Tuning an antibody Fv against Tenascin-X-like

The target is Tenascin-X-like, from Boreoeutheria, possibly a single domain of it: MTTEAPSITAPEPPTKPRLGELTVTDATPDSLHLSWTVPEGQFDHFLVQYKNGDGQPKAVRVPGYEGGVTVSGLQPDHKYKMNLYGFHGGQRVGPVSAIG

The starting Fv, with VH and VL each numbered sequentially, is: VH: QVQLQQSDAELVKPGASVKISCKASGYTFTDYEMHWVKQKPEQGLEWIGYIEPKDGDTKYNEKFKGKATLTADKSSSTAYMQLNSLTSEDSAVYFCKMGLYLYWGQGTTLTVSS VL: DIVMTQSQKFMSTSLGNRVSVTCKASQNIALFLAWFQQKPGQSPKTLIYSISKRLSGVPDRFTGSGSGTDFTLTINNVQSEDLAEYFCQQAKLDPLTFGGGTKLEIK

A model of the two together, with the target as the first chain:
Amino acid sequence: MTTEAPSITAPEPPTKPRLGELTVTDATPDSLHLSWTVPEGQFDHFLVQYKNGDGQPKAVRVPGYEGGVTVSGLQPDHKYKMNLYGFHGGQRVGPVSAIG
Amino acid sequence: QVQLQQSDAELVKPGASVKISCKASGYTFTDYEMHWVKQKPEQGLEWIGYIEPKDGDTKYNEKFKGKATLTADKSSSTAYMQLNSLTSEDSAVYFCKMGLYLYWGQGTTLTVSS
Amino acid sequence: DIVMTQSQKFMSTSLGNRVSVTCKASQNIALFLAWFQQKPGQSPKTLIYSISKRLSGVPDRFTGSGSGTDFTLTINNVQSEDLAEYFCQQAKLDPLTFGGGTKLEIK
């Protein structure tokens, strides 16, 4: 298992960071694990948005050094559209989406 | 130096609406979410929601859906919060705030009185 | 919703002392924790974000620490201008929520 954090000593790049693909992994009856890549740059944090089974919107924030999150408390047999955003210097990048 | 300058205190009757402004300076307005917070005397702080000034996208605390409407004017670097159907429970100080945590406006006192 | 609890509503201290204001989250909030200072009659002012990072212009006698669910704002060498109420806030989950506040008095 290898996870490499971006170097904090690197100069700020002139280009905006990019979000890669969002995928759903390790689904259980009441949870989903989301994974994503950052092919260029770094983000300060991420925001995962989805709607609960009753339609209530939910939002979870994830530190910029992470590449995934487990979303729990989900309804069994309900499909969830997951939207992922990344934040760099306040600017929002995305969304990238997946269904699980 | 970041500054968030809010509009003056308001005294209004029940059932009315008000629109509170928050003019930003000292940073690129479209780079940060603008959040809004309610503070009632002796009751602490409640998050109302935010707007992304770049594209107008909004998110509201469920408690304030239908009560608050957030807008932004990029050309004037000003965010707005409209509060509708006012009752005495809406009497509070309202703050705008840059991003999740960063800088606060000076506050706008709203008094809803019959 | 995540409940943020500041168990002490009031604290009293003397100039030059060290005080700690605590904040407990009802679930893990990762690094999404901030501290604000609100002096009487004023708007809140951000002191600390991301648990331990001081906002520019905040004196280094203010430090933040903790992890997971338990967080502390420490004020070293308390000054008379530190008379204020102190609030924590989480930003892990919407809705964003605040602690109930801790009022610091200076003898």

Every structure and binding outcome here is a computer prediction, and none has been measured.

After VH E52L, VH L100F and VL D94F, how well does this Fv bind? Probably far less well than before. The candidate cannot be placed reliably on the target. In the starting design, VL D94 in CDR-L3 forms a salt bridge with target R61, VH L100 in CDR-H3 rests against that arginine, and VH E52 in CDR-H2 grazes target F87 and R92. Lost charge and added bulk around R61 are plausible causes, but no swap is tested alone.

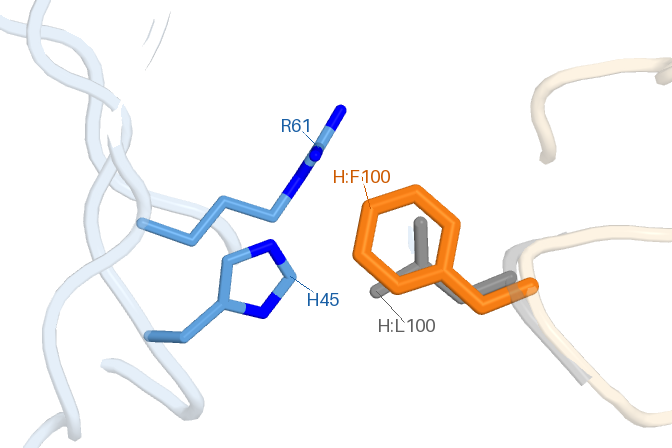
VH L100F near target H45 and R61, with the variant laid onto the earlier pose, the old side chain gray, the new one orange and target residues blue. In every panel, a dashed line is a polar contact in that particular model; the text goes by what most predictions agree on, which may be fewer bonds.

Do VH T58S and VL D94N damage the interface? No, they likely benefit binding, and this becomes the best design so far. VL N94 stays against target A59, though without the backbone hydrogen bond, and its neutral amide meets R61 through a hydrogen bond in place of the salt bridge. VH 58 in CDR-H2 has no lasting contact as either residue. Elsewhere, VH Y32 gains a hydrogen bond to the backbone of target G89, which may contribute.

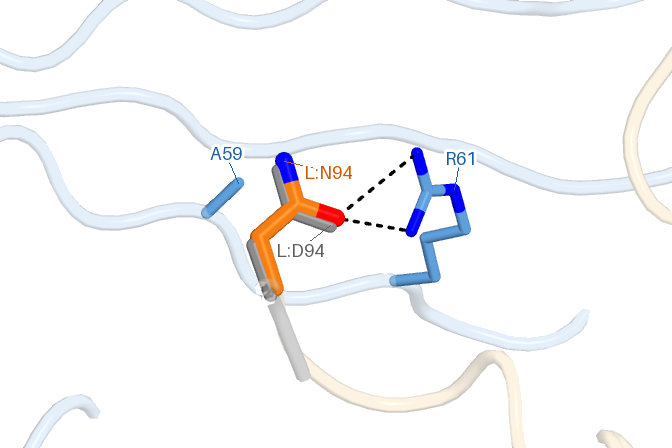
VL D94N beside target A59 and R61, with the old binder laid onto the new pose.

Do VH D57E and VH Y103S strengthen the hold on the target? No, predicted binding gets weaker, and both are dropped. VH D57 in CDR-H2 pairs with target R92, whereas the longer E57 finds no stable partner and the Fv adopts a different pose. Keeping a charge does not guarantee keeping its salt bridge. VH 103 in CDR-H3 is out of contact either way, though losing its ring could affect the loop's shape.

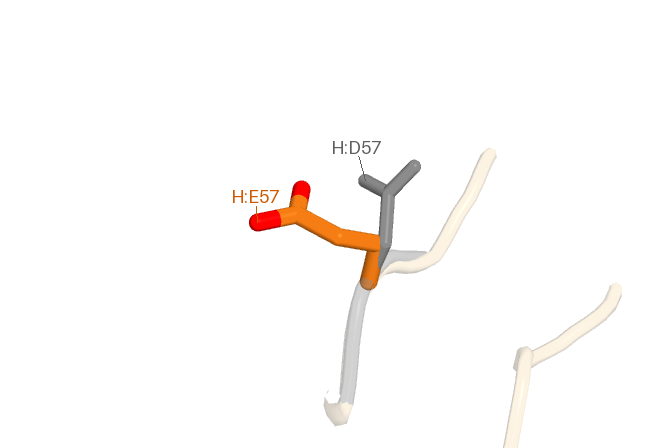
VH D57E, with the old binder laid onto the new pose and no target residue near enough to draw.

Does the candidate with VH E52Q, VH D57F and VL L31I retain less affinity than the best design so far? No, it is predicted to hold more, and all three are kept. VH F57 gives up the R92 salt bridge and lies against target Q49 and P57, a strand surface that may suit a flat ring. VH Q52 still rests on R92, and VL I31 in CDR-L1 adds target Y65 to its contact with P63.

The pose shifts as well. VH D31 moves its backbone hydrogen bond from target Q91 to R92, VH Y32 leaves G89 for Q91, and VH E33 meets F87. The new packing plausibly outweighs the lost charge pair, but the credit is shared.

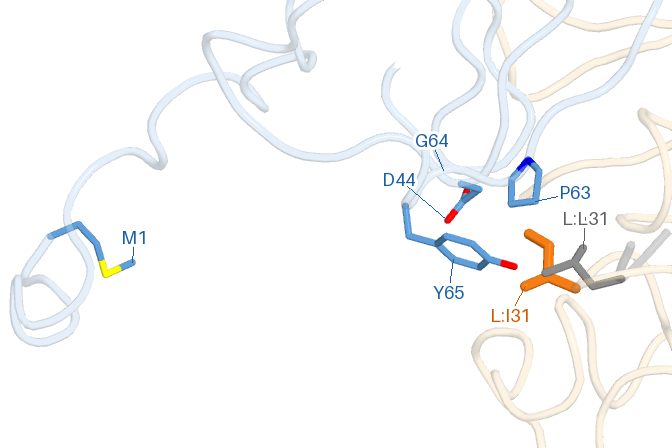
VL L31I among target D44, P63, G64 and Y65.

How well does the Fv bind after VH E33D and VL A91G? Probably less well, so neither stays. In CDR-H1, the shorter VH D33 leaves target F87 and pairs with R92, while VH D55 loses its own bridge to that arginine. In CDR-L3, VL G91 loses the backbone hydrogen bond that A91 makes to target R61. The shifted pose brings hydrogen bonds to target Q49 and R92, but these apparently fail to offset the losses, which include packing on H45 and Y65.

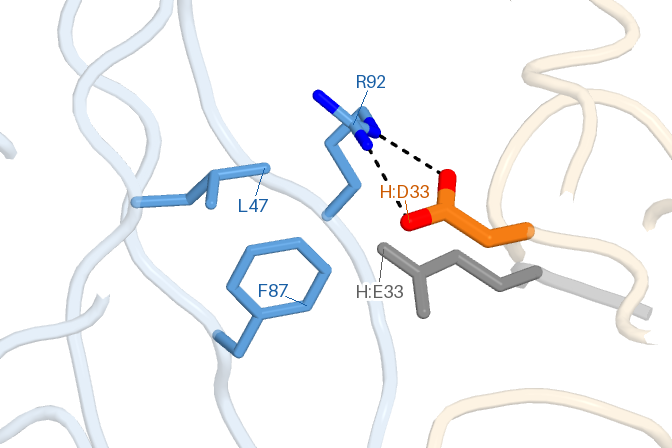
VH E33D near target L47, F87 and R92.

Is the interface harmed by VH D31P, VH L100I and VL Y49E? Yes, binding likely suffers badly. VH P31 in CDR-H1 keeps the backbone link to target R92 but loses the hydrogen bond to Q91. VH I100, branched closer to its backbone than leucine, keeps target R61 but loses H45. In the framework, VL Y49 only brushes target D44, and E49 makes no lasting contact, perhaps because the acids repel. The pose shifts, and a new bridge from VH E33 to R61 does not rescue it.

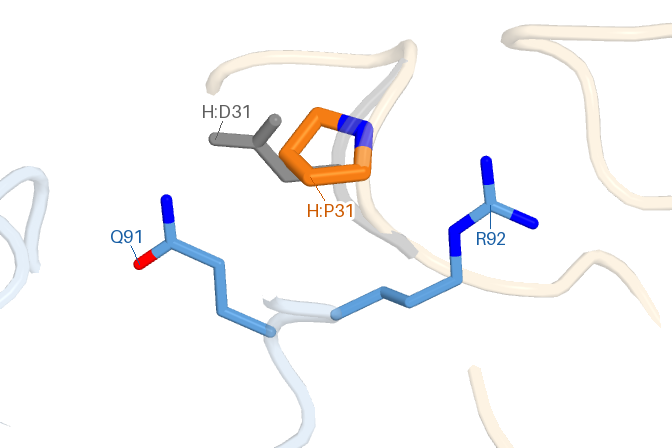
VH D31P beside target Q91 and R92, with the old binder laid onto the new pose.

Do VL S52T and VL N94D tighten the Fv's grip? Yes, they are predicted to strengthen binding, and both are carried forward. VL D94 restores the salt bridge to target R61, while VL 52 in CDR-L2 remains out of contact. VH K59 now lies along target K58 and A59, although VH L100 loses H45 and VL A91 loses its hydrogen bond to R61. Both directions of the aspartate and asparagine exchange have now accompanied a gain, so the better choice may depend on the surrounding design.

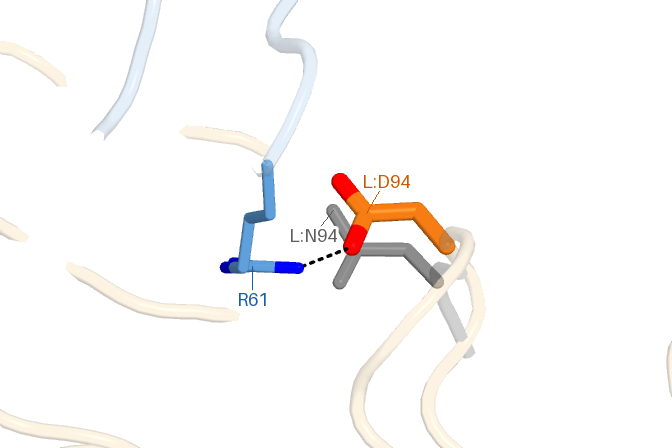
VL N94D beside target R61.

Does the VH Y32W and VH D55N candidate have less affinity than the best design so far? Yes, it is expected to retain far less, and it is set aside. VH W32 in CDR-H1 touches the same target G90 and Q91 as the tyrosine. The neutral VH N55 in CDR-H2 loses the R92 salt bridge and only skims Y85. VH E33 also comes off target F87, and VH Q52 off R92. The larger ring may unsettle this patch, but its effect cannot be separated from the lost charge.

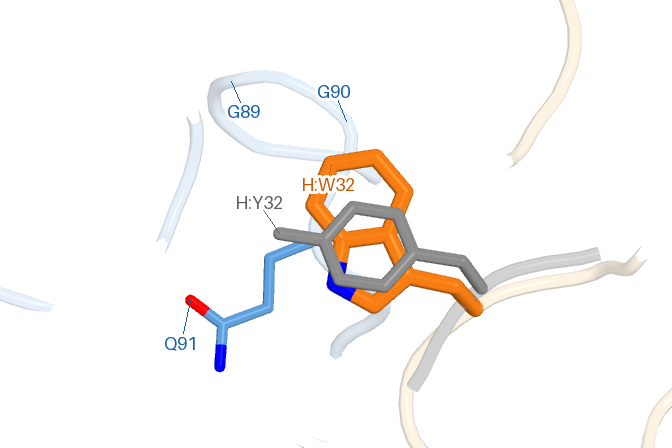
VH Y32W against target G89, G90 and Q91.

With VH E33D, VL A91G and VL L93T, how well does the Fv bind? Probably about as well as before, so the best design so far stands. VH D33 again leaves target F87 and takes R92 from VH D55, while VH K59 gains target P57. VL 93 in CDR-L3 has no steady partner either way. This time VL A91 has no hydrogen bond to R61 to lose, which may explain the milder outcome, although the added threonine could matter too.

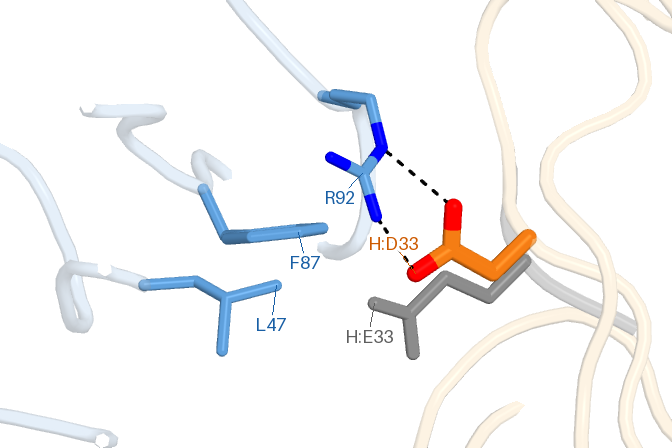
VH E33D with target L47, F87 and R92.

Do VH Y50F and VH D55K damage the interface? No, binding likely holds, though without a gain neither is kept. VH Y50 in CDR-H2 only grazes target L47, A59 and R61, and F50, lacking the hydroxyl, grazes just R61. VH K55 loses the R92 salt bridge and makes no lasting contact, while VH L100 regains target H45. That bridge therefore looks dispensable here, and its loss alone is unlikely to explain the steep fall with Y32W and D55N.

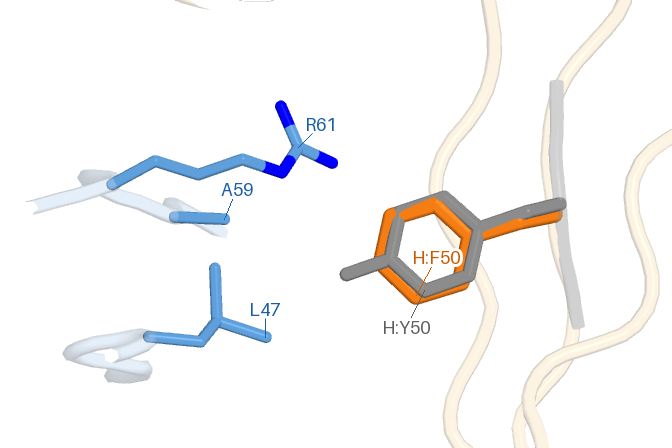
VH Y50F near target L47, A59 and R61.

Do VH D55E and VH L100E strengthen the hold on the target? No, predicted binding stays roughly where it was, and they are not adopted. VH E55 keeps the R92 bridge and adds a hydrogen bond to target Y85. VH E100 replaces leucine's packing with a salt bridge to R61 and a hydrogen bond to H45. VH K59 gains target P57, but VL I31 loses Y65. Charged groups must shed water to pair up, which may cancel what the new bonds offer.

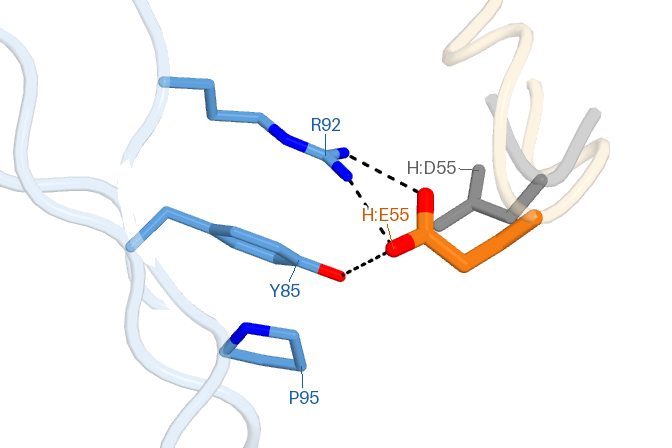
VH D55E near target Y85, R92 and P95.

Does the candidate with VH Y50D and VL A91W retain less affinity than the best design so far? Yes, far less by prediction, and both are discarded. VH D50 loses the tyrosine's light contacts, and the bulky VL W91 lies against target H45 instead of brushing R61. VH F57 and K59 gain some packing, but K59 leaves target K58 and comes near the like-charged R61. The VH D55 bridge and the VL I31 contact with Y65 also disappear. Such large size changes near R61 may distort the fit.

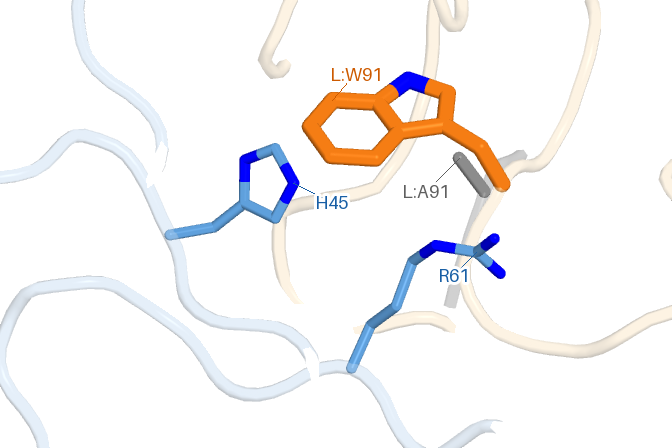
VL A91W beside target H45 and R61.

After VH D31H and VL A30M, how well does the Fv bind? Probably about as well as before, so nothing is carried forward. VH H31 reproduces the aspartate's hydrogen bond and packing with target Q91 and its backbone link to R92, suggesting that this position needs no negative charge. VL M30 in CDR-L1 presses on target P63, which alanine only brushes, with no evident benefit.

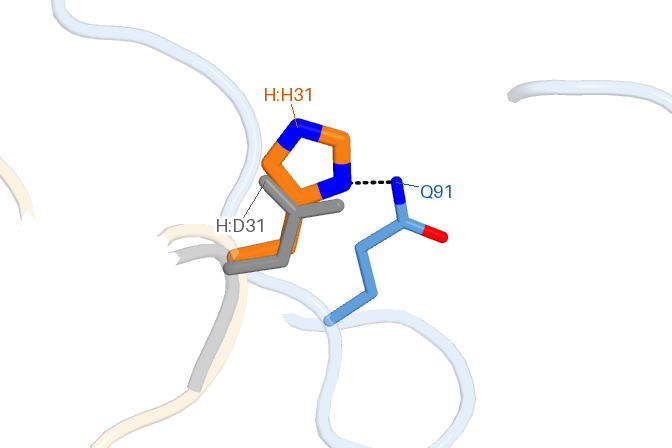
VH D31H beside target Q91.

Do VH Q52E, VH L100I and VL F32L hurt the interface? Yes, binding likely suffers severely. In the best design so far, the VL F32 ring in CDR-L1 covers target H45, R61, V62 and P63. The candidate takes a different pose, with VL L32 on H45, L47 and F87, VH I100 moved from R61 to R92, and VH E52 off R92 and just grazing target G94. Losing the ring may remove an anchor, though L100I also appears in an earlier large drop.

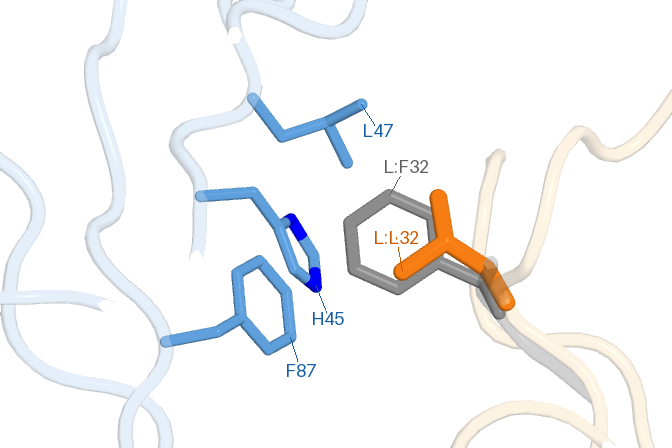
VL F32L with target H45, L47 and F87, the old binder laid onto the new pose.

Do VH L102I and VL F32Q make the Fv hold on more firmly? No, predicted binding gets far weaker, and no dependable pose emerges. VH L102 in CDR-H3 only skims target G89 and G90, whereas VL F32 has broad contact that a flexible, polar glutamine is unlikely to reproduce. Suspicion again falls on the missing ring, without the swap being isolated.

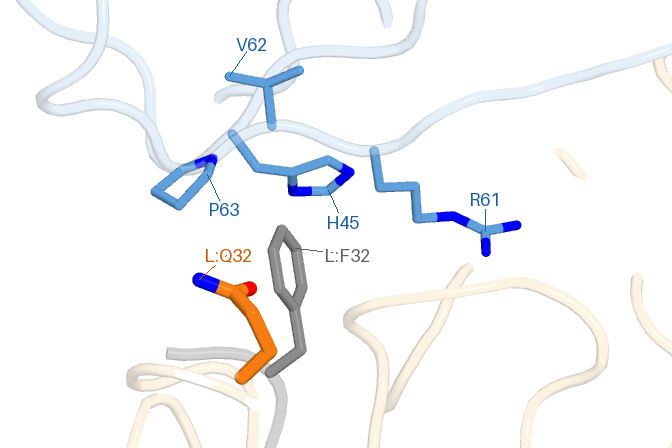
VL F32Q near target H45, R61, V62 and P63, with the variant laid onto the earlier pose.

Does the VH K54E and VH F57W candidate retain less affinity than the best design so far? No, it is predicted to hold more, and both are kept. The larger VH W57 ring stays on target Q49 and P57 and extends to K51. VH 54 in CDR-H2 only brushes target R92 as either residue, but an acid should be more comfortable there than a lysine. VH K59 gains target P57, and VL A91 recovers its backbone hydrogen bond to R61. Either swap could contribute.

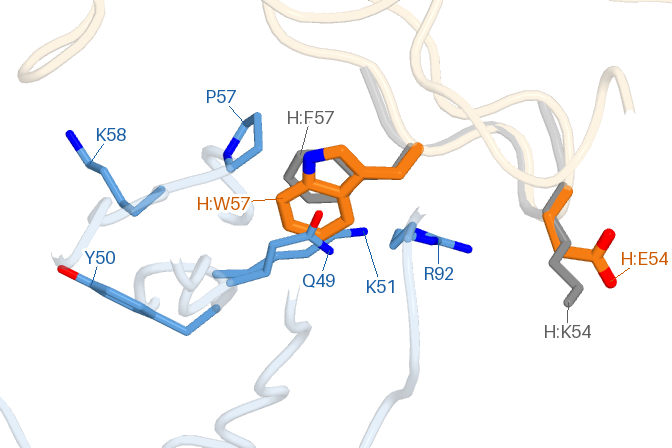
VH F57W and VH K54E with target Q49, K51, P57, K58 and R92.

That candidate is the best overall, with a confidently modelled interface and far better predicted binding than the start. Its net swaps are VH E52Q, K54E, D57W and T58S, and VL L31I and S52T.

Its sequence is: VH: QVQLQQSDAELVKPGASVKISCKASGYTFTDYEMHWVKQKPEQGLEWIGYIQPEDGWSKYNEKFKGKATLTADKSSSTAYMQLNSLTSEDSAVYFCKMGLYLYWGQGTTLTVSS VL: DIVMTQSQKFMSTSLGNRVSVTCKASQNIAIFLAWFQQKPGQSPKTLIYSITKRLSGVPDRFTGSGSGTDFTLTINNVQSEDLAEYFCQQAKLDPLTFGGGTKLEIK

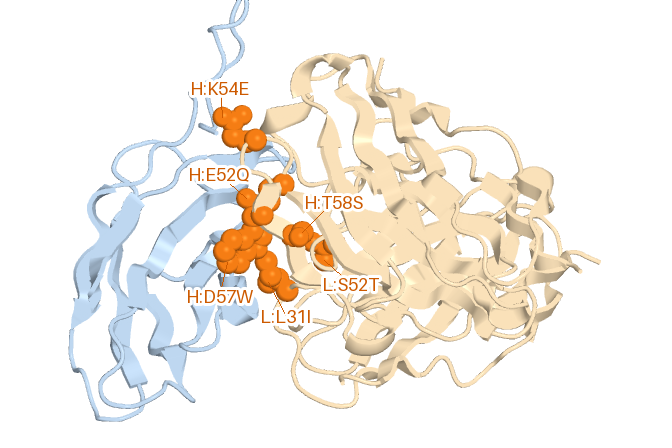
The whole final complex, with the target pale blue, the binder pale orange and side chains that differ from the start shown as orange spheres.

What does this target want from a binder? The predictions favor a well-fitted surround for target R61: an aromatic ring at VL 32 that also covers H45, V62 and P63, aspartate or asparagine at VL 94, and hydrogen bonds from VL A91 and K92. Leucine suits VH 100, with glutamate tolerated, and isoleucine at VL 31 reaches target P63 and Y65. They also favor a large aromatic at VH 57 over target Q49, K51 and P57, with VH K59 lying alongside.

Around target Q91 and R92, the predictions favor a hydrogen-bonding side chain at VH 31, tyrosine at VH 32 and glutamine at VH 52, while the VH D55 salt bridge seems optional. They argue against removing the VL 32 ring, adding bulk at VL 91, VL 94 or VH 32, and placing isoleucine or phenylalanine at VH 100, although each warning comes from swaps made in combination. Extra polar bonds alone do not reliably improve predicted binding.